Substitutions in a nanobody against a bacterial acetyltransferase

The target is a bacterial GNAT family N-acetyltransferase: MDFKLKELGQDEFAFHLEDEGRNVGEITWTEMSDVMVVEYTFVEETLRHHGLAKKLLDRAAQYAREKGFKIEPVCSYAAVAFDRYKEYDDVKM

The binder starts as this nanobody (both chains are numbered sequentially): QVQLVESGGGLVQPGGSLRLSCAASGFTLSDARMNWYRQVPGQGLEWVTSISLAGYLTYADSVKGRFTVSRDNPKSTVSLQMNSLKPEDTGVYYCMATVYVGGSTEHWGQGTQVTVSS

This is the structural model for those sequences.
Amino acid sequence: MDFKLKELGQDEFAFHLEDEGRNVGEITWTEMSDVMVVEYTFVEETLRHHGLAKKLLDRAAQYAREKGFKIEPVCSYAAVAFDRYKEYDDVKM
Amino acid sequence: QVQLVESGGGLVQPGGSLRLSCAASGFTLSDARMNWYRQVPGQGLEWVTSISLAGYLTYADSVKGRFTVSRDNPKSTVSLQMNSLKPEDTGVYYCMATVYVGGSTEHWGQGTQVTVSS
């Protein structure tokens, strides 16, 4: 399974998680100056409960660290994960 | 089924204004990222503006300060107010929806022509 960065518009991006060319999950954000507004996290129903949503968020957090961004966790998964795990405190708004 | 229908295009003089409308059906607007694209003669498809899922508005640099995008969820419409139009704004304007229901799917309208000419 591989992450692919997708440009959805000038300031709009997603990571797609691809398995043999299939998009099986995604995390989507809008970049507002130096903030990643994370708006959507999805994992294909048959692949849920395998930690893929967390892997998507971890990849987005890595991207934020590389760019010097902070994350605004608007989607429910990211919001809950940021409250639950301290490992995101360095990118938390 | 998802359907997007653009309207409001036409011929306008430089410096003029137009308001485009996109009527959406087959999905709830709040489940979608709504976009405007344009096909400029002699160039590829160009992203113009978006309304994110969270309602943030983003604009291409070439239109910032001149164009305003908005949505009316009860009426299932998206509007693009275009002010201070220039000849380089000439093109076919497309409404596009990325609908986030069990993944993401892209849906395109048929386009409306905008011509800015004296």
């Amino acid at each position: 399974m591989d992450f692919k960065l997708k440009e959805l518009g000038q300031d709009e991006f997603a990571f797609h998680l691809e398995d043999e060319g299939r998009n099986v999950g995604e995390i989507t954000w809008t970049e507002m100056s130096d903030v990643m507004v994370v708006e959507y996290t999805f994992v294909e129903e048959t692949l849920r409960h395998h930690g893929l949503a967390k892997k998507l968020l971890d990849r987005a957090a890595q991207y934020a660290r590389e760019k010097g961004f902070k994350i605004e966790p608007v989607c429910s998964y990211a919001a809950v994960a940021f409250d639950r795990y301290k490992e995101y405190d360095d990118v938390k708004m | 089924q998802v359907q997007l229908v653009e309207s409001g295009g036409g011929l306008v003089q430089p410096g003029g204004s137009l308001r485009l409308s996109c009527a959406a059906s087959g999905f709830t607007l709040s489940d979608a990222r709504m976009n405007w694209y344009r096909q400029v003669p002699g160039q590829g498809l160009e992203w113009v503006t978006s309304i994110s899922l969270a309602g943030y508005l983003t604009y291409a640099d070439s239109v910032k300060g001149r164009f305003t995008v908005s949505r009316d969820n009860p009426k299932s419409t998206v509007s693009l107010q275009m002010n201070s139009l220039k000849p380089e704004d000439t093109g076919v304007y497309y409404c596009m929806a990325t609908v986030y229901v069990g993944g993401s799917t892209e849906h395109w309208g048929q386009g409306t022509q905008v011509t800015v000419s004296s």

Every structure and outcome here is a computed view of the interface, and none is a laboratory measurement.

1. Would N35K, in the binder's CDR1, be expected to disrupt binding to the target? Result: No, it enhances predicted binding. N35 only grazes the target's E12. The longer, positively charged lysine forms a salt bridge with E12 and a hydrogen bond to the backbone of the target's L8, which probably explains the gain. This variant replaces the starting design as the reference, the best design so far, on which the next round builds.

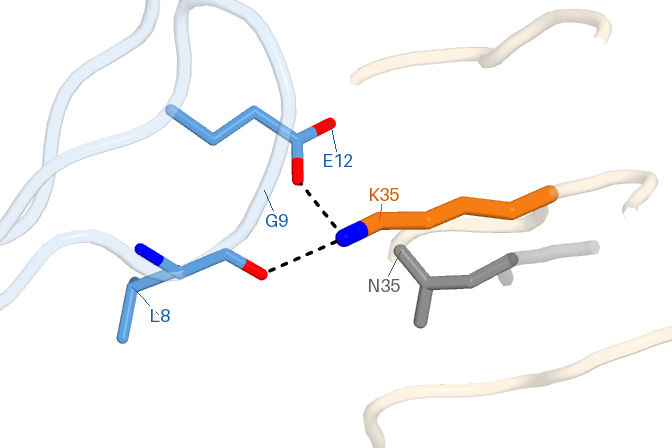
N35K near the target's L8, G9 and E12, with the old side chain in gray, the new one in orange and target residues in blue. Only one of the repeated predictions is pictured each time, with dashes for its possible hydrogen bonds; the discussion ignores those that don't recur across predictions.

2. If S104E were adopted in CDR3, would it be worth keeping? Result: No, predicted binding declines with it. The binder's small S104 sits at the edge of contact with the target's E26. Glutamate puts a longer side chain there and brings two negative charges close together, so both fit and repulsion may count against it. The reference keeps S104.

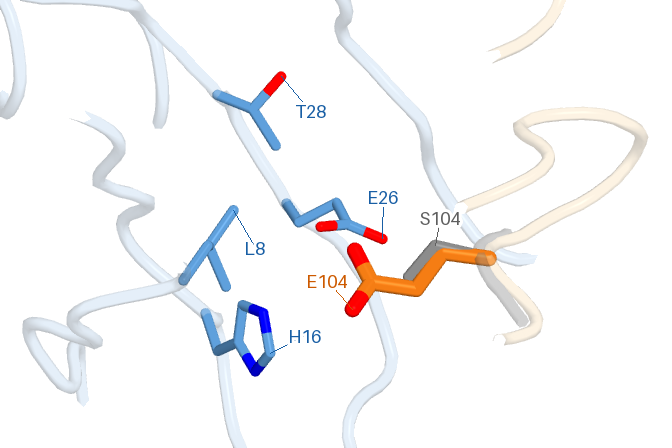
S104E with the target's L8, H16, E26 and T28.

3. Would T58S, in CDR2, be a step backward for this binder? Result: No, the prediction is more like standing still. T58 brushes the target's M32, and serine, which is one methyl group smaller, makes no lasting contact. That light touch appears to be worth little. The reference is unchanged.

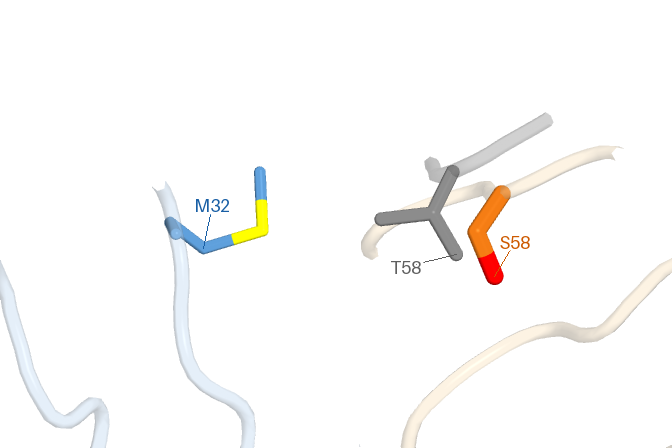
T58S beside the target's M32.

4. Does Y56A, in CDR2, strengthen predicted binding? Result: No, it gets far weaker. The binder's Y56 lays its ring against the target's M32 and V37 and hydrogen-bonds to E72. With alanine, the model cannot place the binder reliably. A methyl group presumably covers too little of this hydrophobic patch, and it cannot offer the hydrogen bond. Y56 stays.

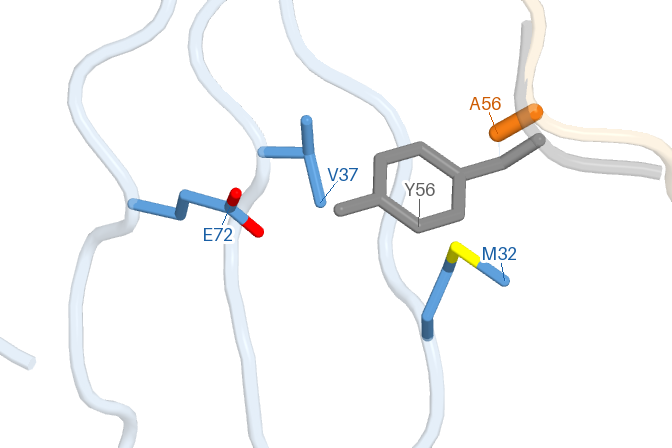
Y56A with the target's M32, V37 and E72.

5. Would K35F, L53T, L57I and V101I, spread over all three CDRs, disrupt binding? Result: Yes, predicted binding is severely disrupted, and no dependable binding position emerges. In the reference, K35 bonds to the target's E12 and L8 backbone, L53 rests against the target's E39, and L57 and V101 just reach the target's M32 and Y40, respectively. Phenylalanine can make neither of the lysine's bonds, so it is a plausible culprit, but the four effects cannot be separated. None is kept.

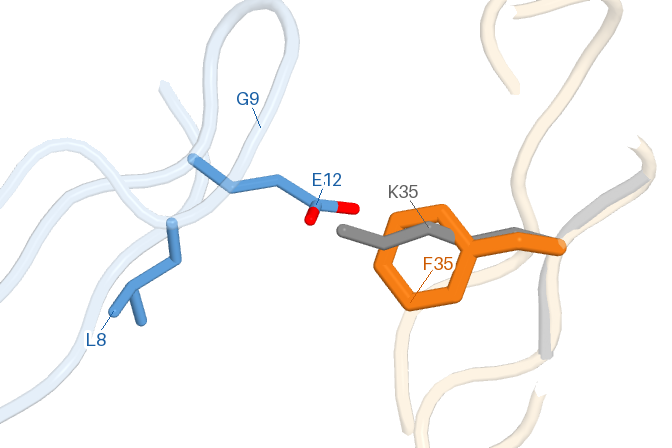
K35F near the target's L8, G9 and E12, with the variant overlaid on the reference's pose.

6. If A54S and T58R were adopted in CDR2, would they be worth keeping? Result: Yes, predicted binding improves greatly. S54 retains alanine's backbone hydrogen bond to the target's E39 and adds another through its hydroxyl, while giving up contact with the target's V74. Where T58 only skimmed the target's M32, R58 forms a salt bridge with D11 and a hydrogen bond to the E31 backbone. Nearby bonds shift too: the binder's R33 trades the target's T30 for T28, K35 gains the target's Q10, and S50 and Y56 lose their hydrogen bonds to the target's E12 and E72. A long cation suits this acidic surface, though either substitution could be responsible. Both enter the reference.

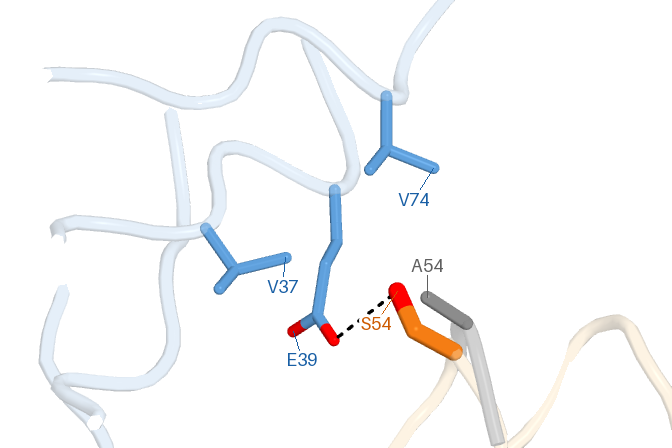
A54S with the target's V37, E39 and V74.

7. Would S54A in CDR2, together with Y100F in CDR3, be a step backward? Result: Yes, modelled binding worsens. Each substitution removes a hydroxyl. A54 loses the side-chain hydrogen bond to the target's E39, keeps the backbone one and returns to the target's V74. F100 lies against the target's T28 and Y40, as the tyrosine does. Elsewhere, the binder's L53, Y56 and R58 gain hydrogen bonds, while R33 loses those to the target's T28 and W29 and K35 loses its bond to the target's L8. The losses may outweigh the gains, but neither substitution can be blamed alone. The reference stands.

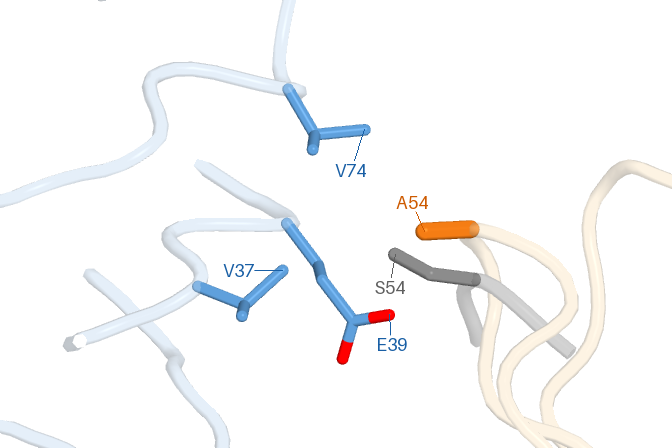
S54A with the target's V37, E39 and V74.

8. Do R33I in CDR1 and L53W, S54G and Y56F in CDR2 strengthen predicted binding? Result: No, it gets much weaker, and the binder's placement becomes uncertain. In the reference, R33 forms salt bridges with the target's E12 and E39 and hydrogen bonds with T28 and the W29 backbone, none of which an isoleucine side chain can supply. The other changes add bulk and remove a hydroxyl beside the target's E39, and strip the hydroxyl from the ring covering the target's M32 and V37. Losing the arginine is a likely cause, but it is not tested alone. All four are discarded.

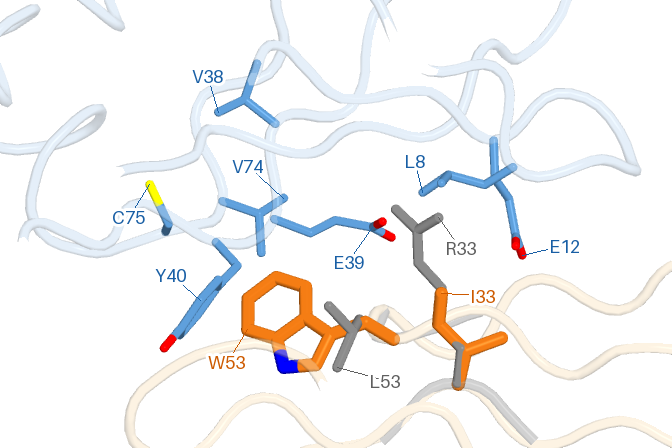
R33I and L53W, overlaid on the reference's pose, with the target's L8, E12, V38, E39, Y40, V74 and C75.

9. Would S104N, in CDR3, disrupt binding? Result: Yes, predicted binding falls sharply. Serine and asparagine both hydrogen-bond to the target's E26, and the only loss seen is the bond from the binder's R33 to the target's T28. These contacts do not explain so large a drop. Since neutral asparagine and charged glutamate both fare poorly, the position may simply prefer a small side chain. S104 remains.

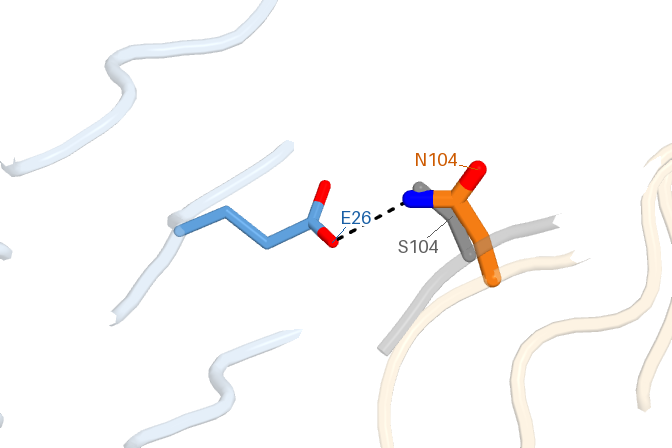
S104N beside the target's E26.

10. If S54A, Y56L and R58L in CDR2 and S104N in CDR3 were adopted, would they be worth keeping? Result: No, predicted binding declines steeply, leaving no trustworthy model of the complex. The set removes the hydroxyl that bonds to the target's E39, the aromatic ring over M32 and V37, and the charge paired with D11. It also includes S104N, which is costly by itself, so the outcome says little about either leucine. The reference is retained.

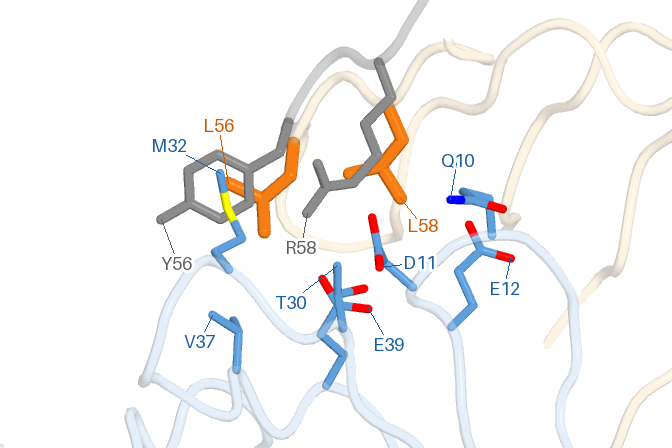
R58L and Y56L with the target's Q10, D11, E12, T30, M32, V37 and E39.

11. Would K35N, S52R, S54A and Y100F, across the three CDRs, be a step backward? Result: Yes, predicted binding is far worse, and the binder finds no convincing position. This set repeats round 7's pair and also removes K35, which bonds to the target's L8, Q10 and E12. The binder's S52 sits in light contact with the target's E12, T30 and E39. Arginine would match the charge there but may be too large for the space, a possibility this group cannot confirm. Nothing is carried forward.

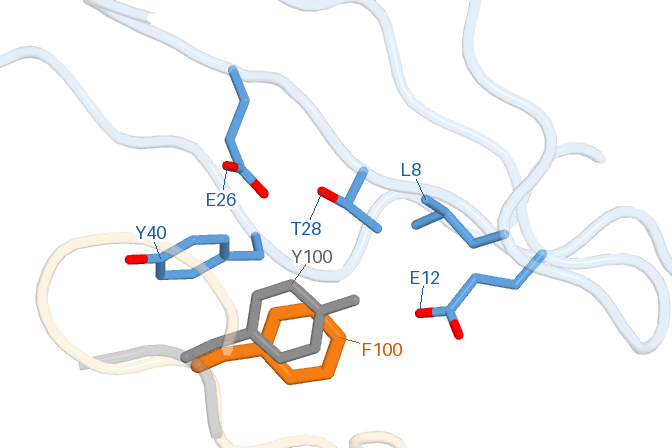
Y100F with the target's L8, E12, E26, T28 and Y40.

12. Do K35N, S54A, T98I and Y100F, again across the three CDRs, strengthen predicted binding? Result: Yes, they strengthen it. In CDR3, T98 has no stable contact, whereas I98 presses against the target's L8, and F100 adds L8 to the tyrosine's contacts with T28 and Y40. N35 gives up the lysine's bonds and merely grazes the target's E12, while A54 exchanges the serine's side-chain bond to the target's E39 for contact with V74. The binder's L53 and Y56 gain hydrogen bonds to the target's E39 and E72. In return, R33 loses its salt bridge to the target's E12, and R58 and G103 lose hydrogen bonds. This set differs from round 11 only in keeping S52 and introducing I98, so one or both must account for the contrast. Hydrophobic contact around L8 plausibly makes up for the polar bonds lost. All four substitutions enter the reference.

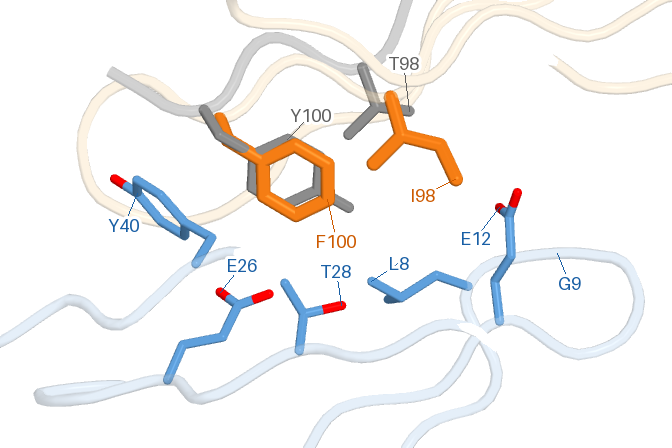
Y100F and T98I with the target's L8, G9, E12, E26, T28 and Y40.

13. Would L53S, in CDR2, disrupt binding? Result: Yes, modelled binding is badly disrupted. L53 lies against the target's E39 and hydrogen-bonds to it through the backbone, while serine hardly reaches it. The binder's R33 also shifts from the target's T28 and W29 toward E12 and T30, and G103 regains a backbone bond to the target's Y40, evidently without compensating. Leucine's bulk may help seat the loop against E39, so even a charged residue can benefit from a nonpolar neighbor. L53 stays.

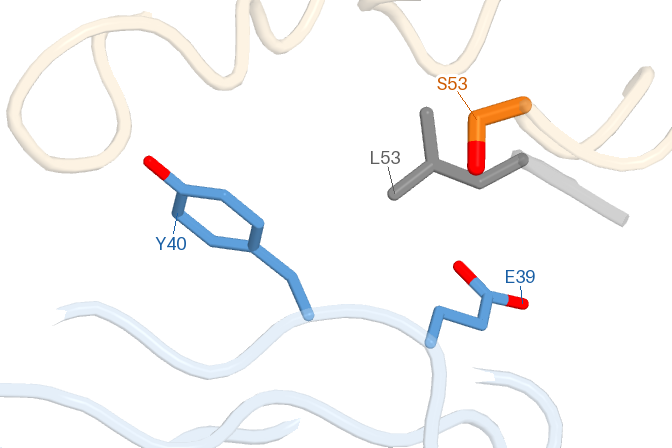
L53S with the target's E39 and Y40.

14. If I98L, V101A, G103D and S104T were adopted in CDR3, would they be worth keeping? Result: No, predicted binding drops a long way, and the model settles on no reliable arrangement. In the reference, I98 contacts the target's L8, V101 skims Y40, G103 lies near the target's E26 and F42, and S104 bonds to E26 through both backbone and side chain. Aspartate could repel E26, and threonine again enlarges position 104, but the individual effects are unknown. The reference holds.

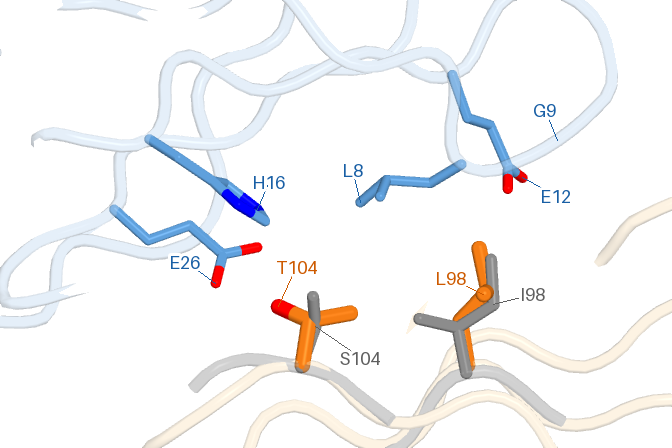
S104T and I98L, overlaid on the reference's pose, with the target's L8, G9, E12, H16 and E26.

15. Would F100Y and G102E, both in CDR3, be a step backward? Result: Yes, predicted binding worsens. Y100 keeps phenylalanine's contacts with the target's L8, T28 and Y40 and adds a hydrogen bond to T28. E102 keeps glycine's backbone bond to the target's Y40, touches F42 and forms a salt bridge with R48. The binder's R33 and G103 also gain hydrogen bonds, although A54 and Y56 lose close contact with the target's V74 and E72. The contacts do not readily explain the decline, and they show that added bonds need not mean a better design. Neither substitution is kept.

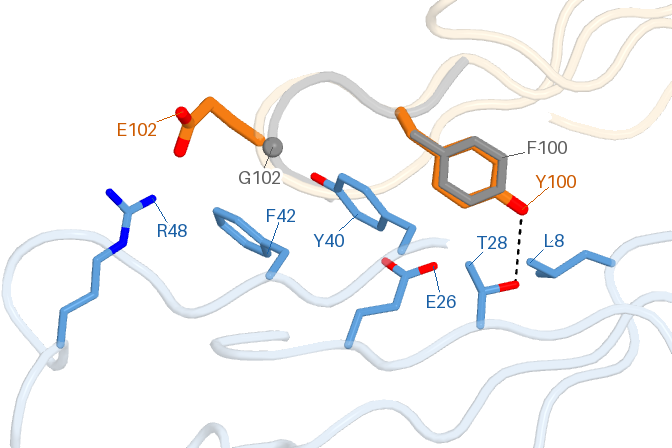
F100Y and G102E with the target's L8, E26, T28, Y40, F42 and R48.

16. Does V101T, in CDR3, strengthen predicted binding? Result: No, it gets weaker. Threonine has nearly the shape of valine, with a hydroxyl replacing a methyl, and both make only glancing contact with the target's Y40. The contacts offer no explanation. The reference keeps V101.

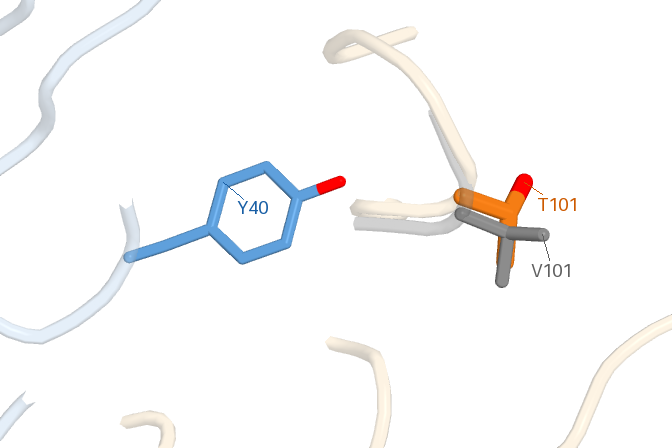
V101T beside the target's Y40.

The best design overall comes from round 12 and differs from the start by T58R, T98I and Y100F, since positions 35 and 54 have returned to their original residues. Its interface is modelled with confidence, and it is predicted to bind far better than the starting nanobody.

Its sequence is: QVQLVESGGGLVQPGGSLRLSCAASGFTLSDARMNWYRQVPGQGLEWVTSISLAGYLRYADSVKGRFTVSRDNPKSTVSLQMNSLKPEDTGVYYCMAIVFVGGSTEHWGQGTQVTVSS

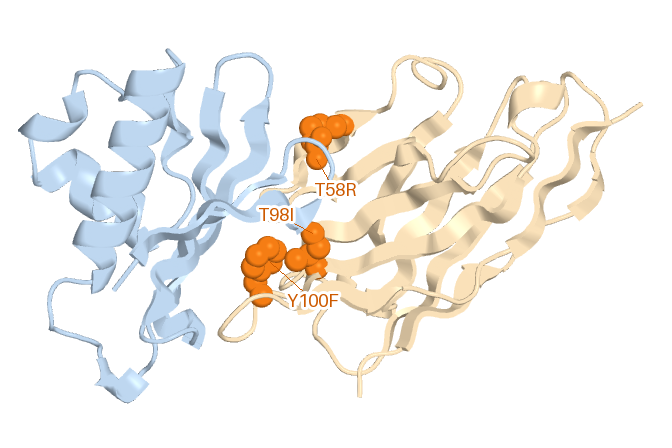
The whole final complex, with the target in pale blue, the binder in pale orange and the side chains that differ from the start as orange spheres.

Against this target, the predictions favor long, positive side chains facing the acidic strands and loop. The binder's R33 pairs with the target's E39 and bonds to T28 and the W29 backbone, while R58 pairs with the target's D11 and E12. Lysine at binder position 35 helps in the starting design but is dispensable in the final combination.

They also favor hydrophobic contact around those charges. The binder's aromatic Y56 covers the target's M32 and V37, and its bulky L53 rests against E39, with the small S52 and A54 bonding alongside. Shrinking Y56 to alanine or L53 to serine is very costly in the models. The binder's I98 and F100 meet the target's L8, with F100 also reaching T28 and Y40, although their benefit is seen only within a group of substitutions.

In the rest of CDR3, the predictions favor keeping V101, G102 for its backbone bond to the target's Y40, and a small serine at 104 facing the target's E26. They count against a larger or acidic residue at 104, threonine at 101, and combinations that strip out the arginines at 33 or 58.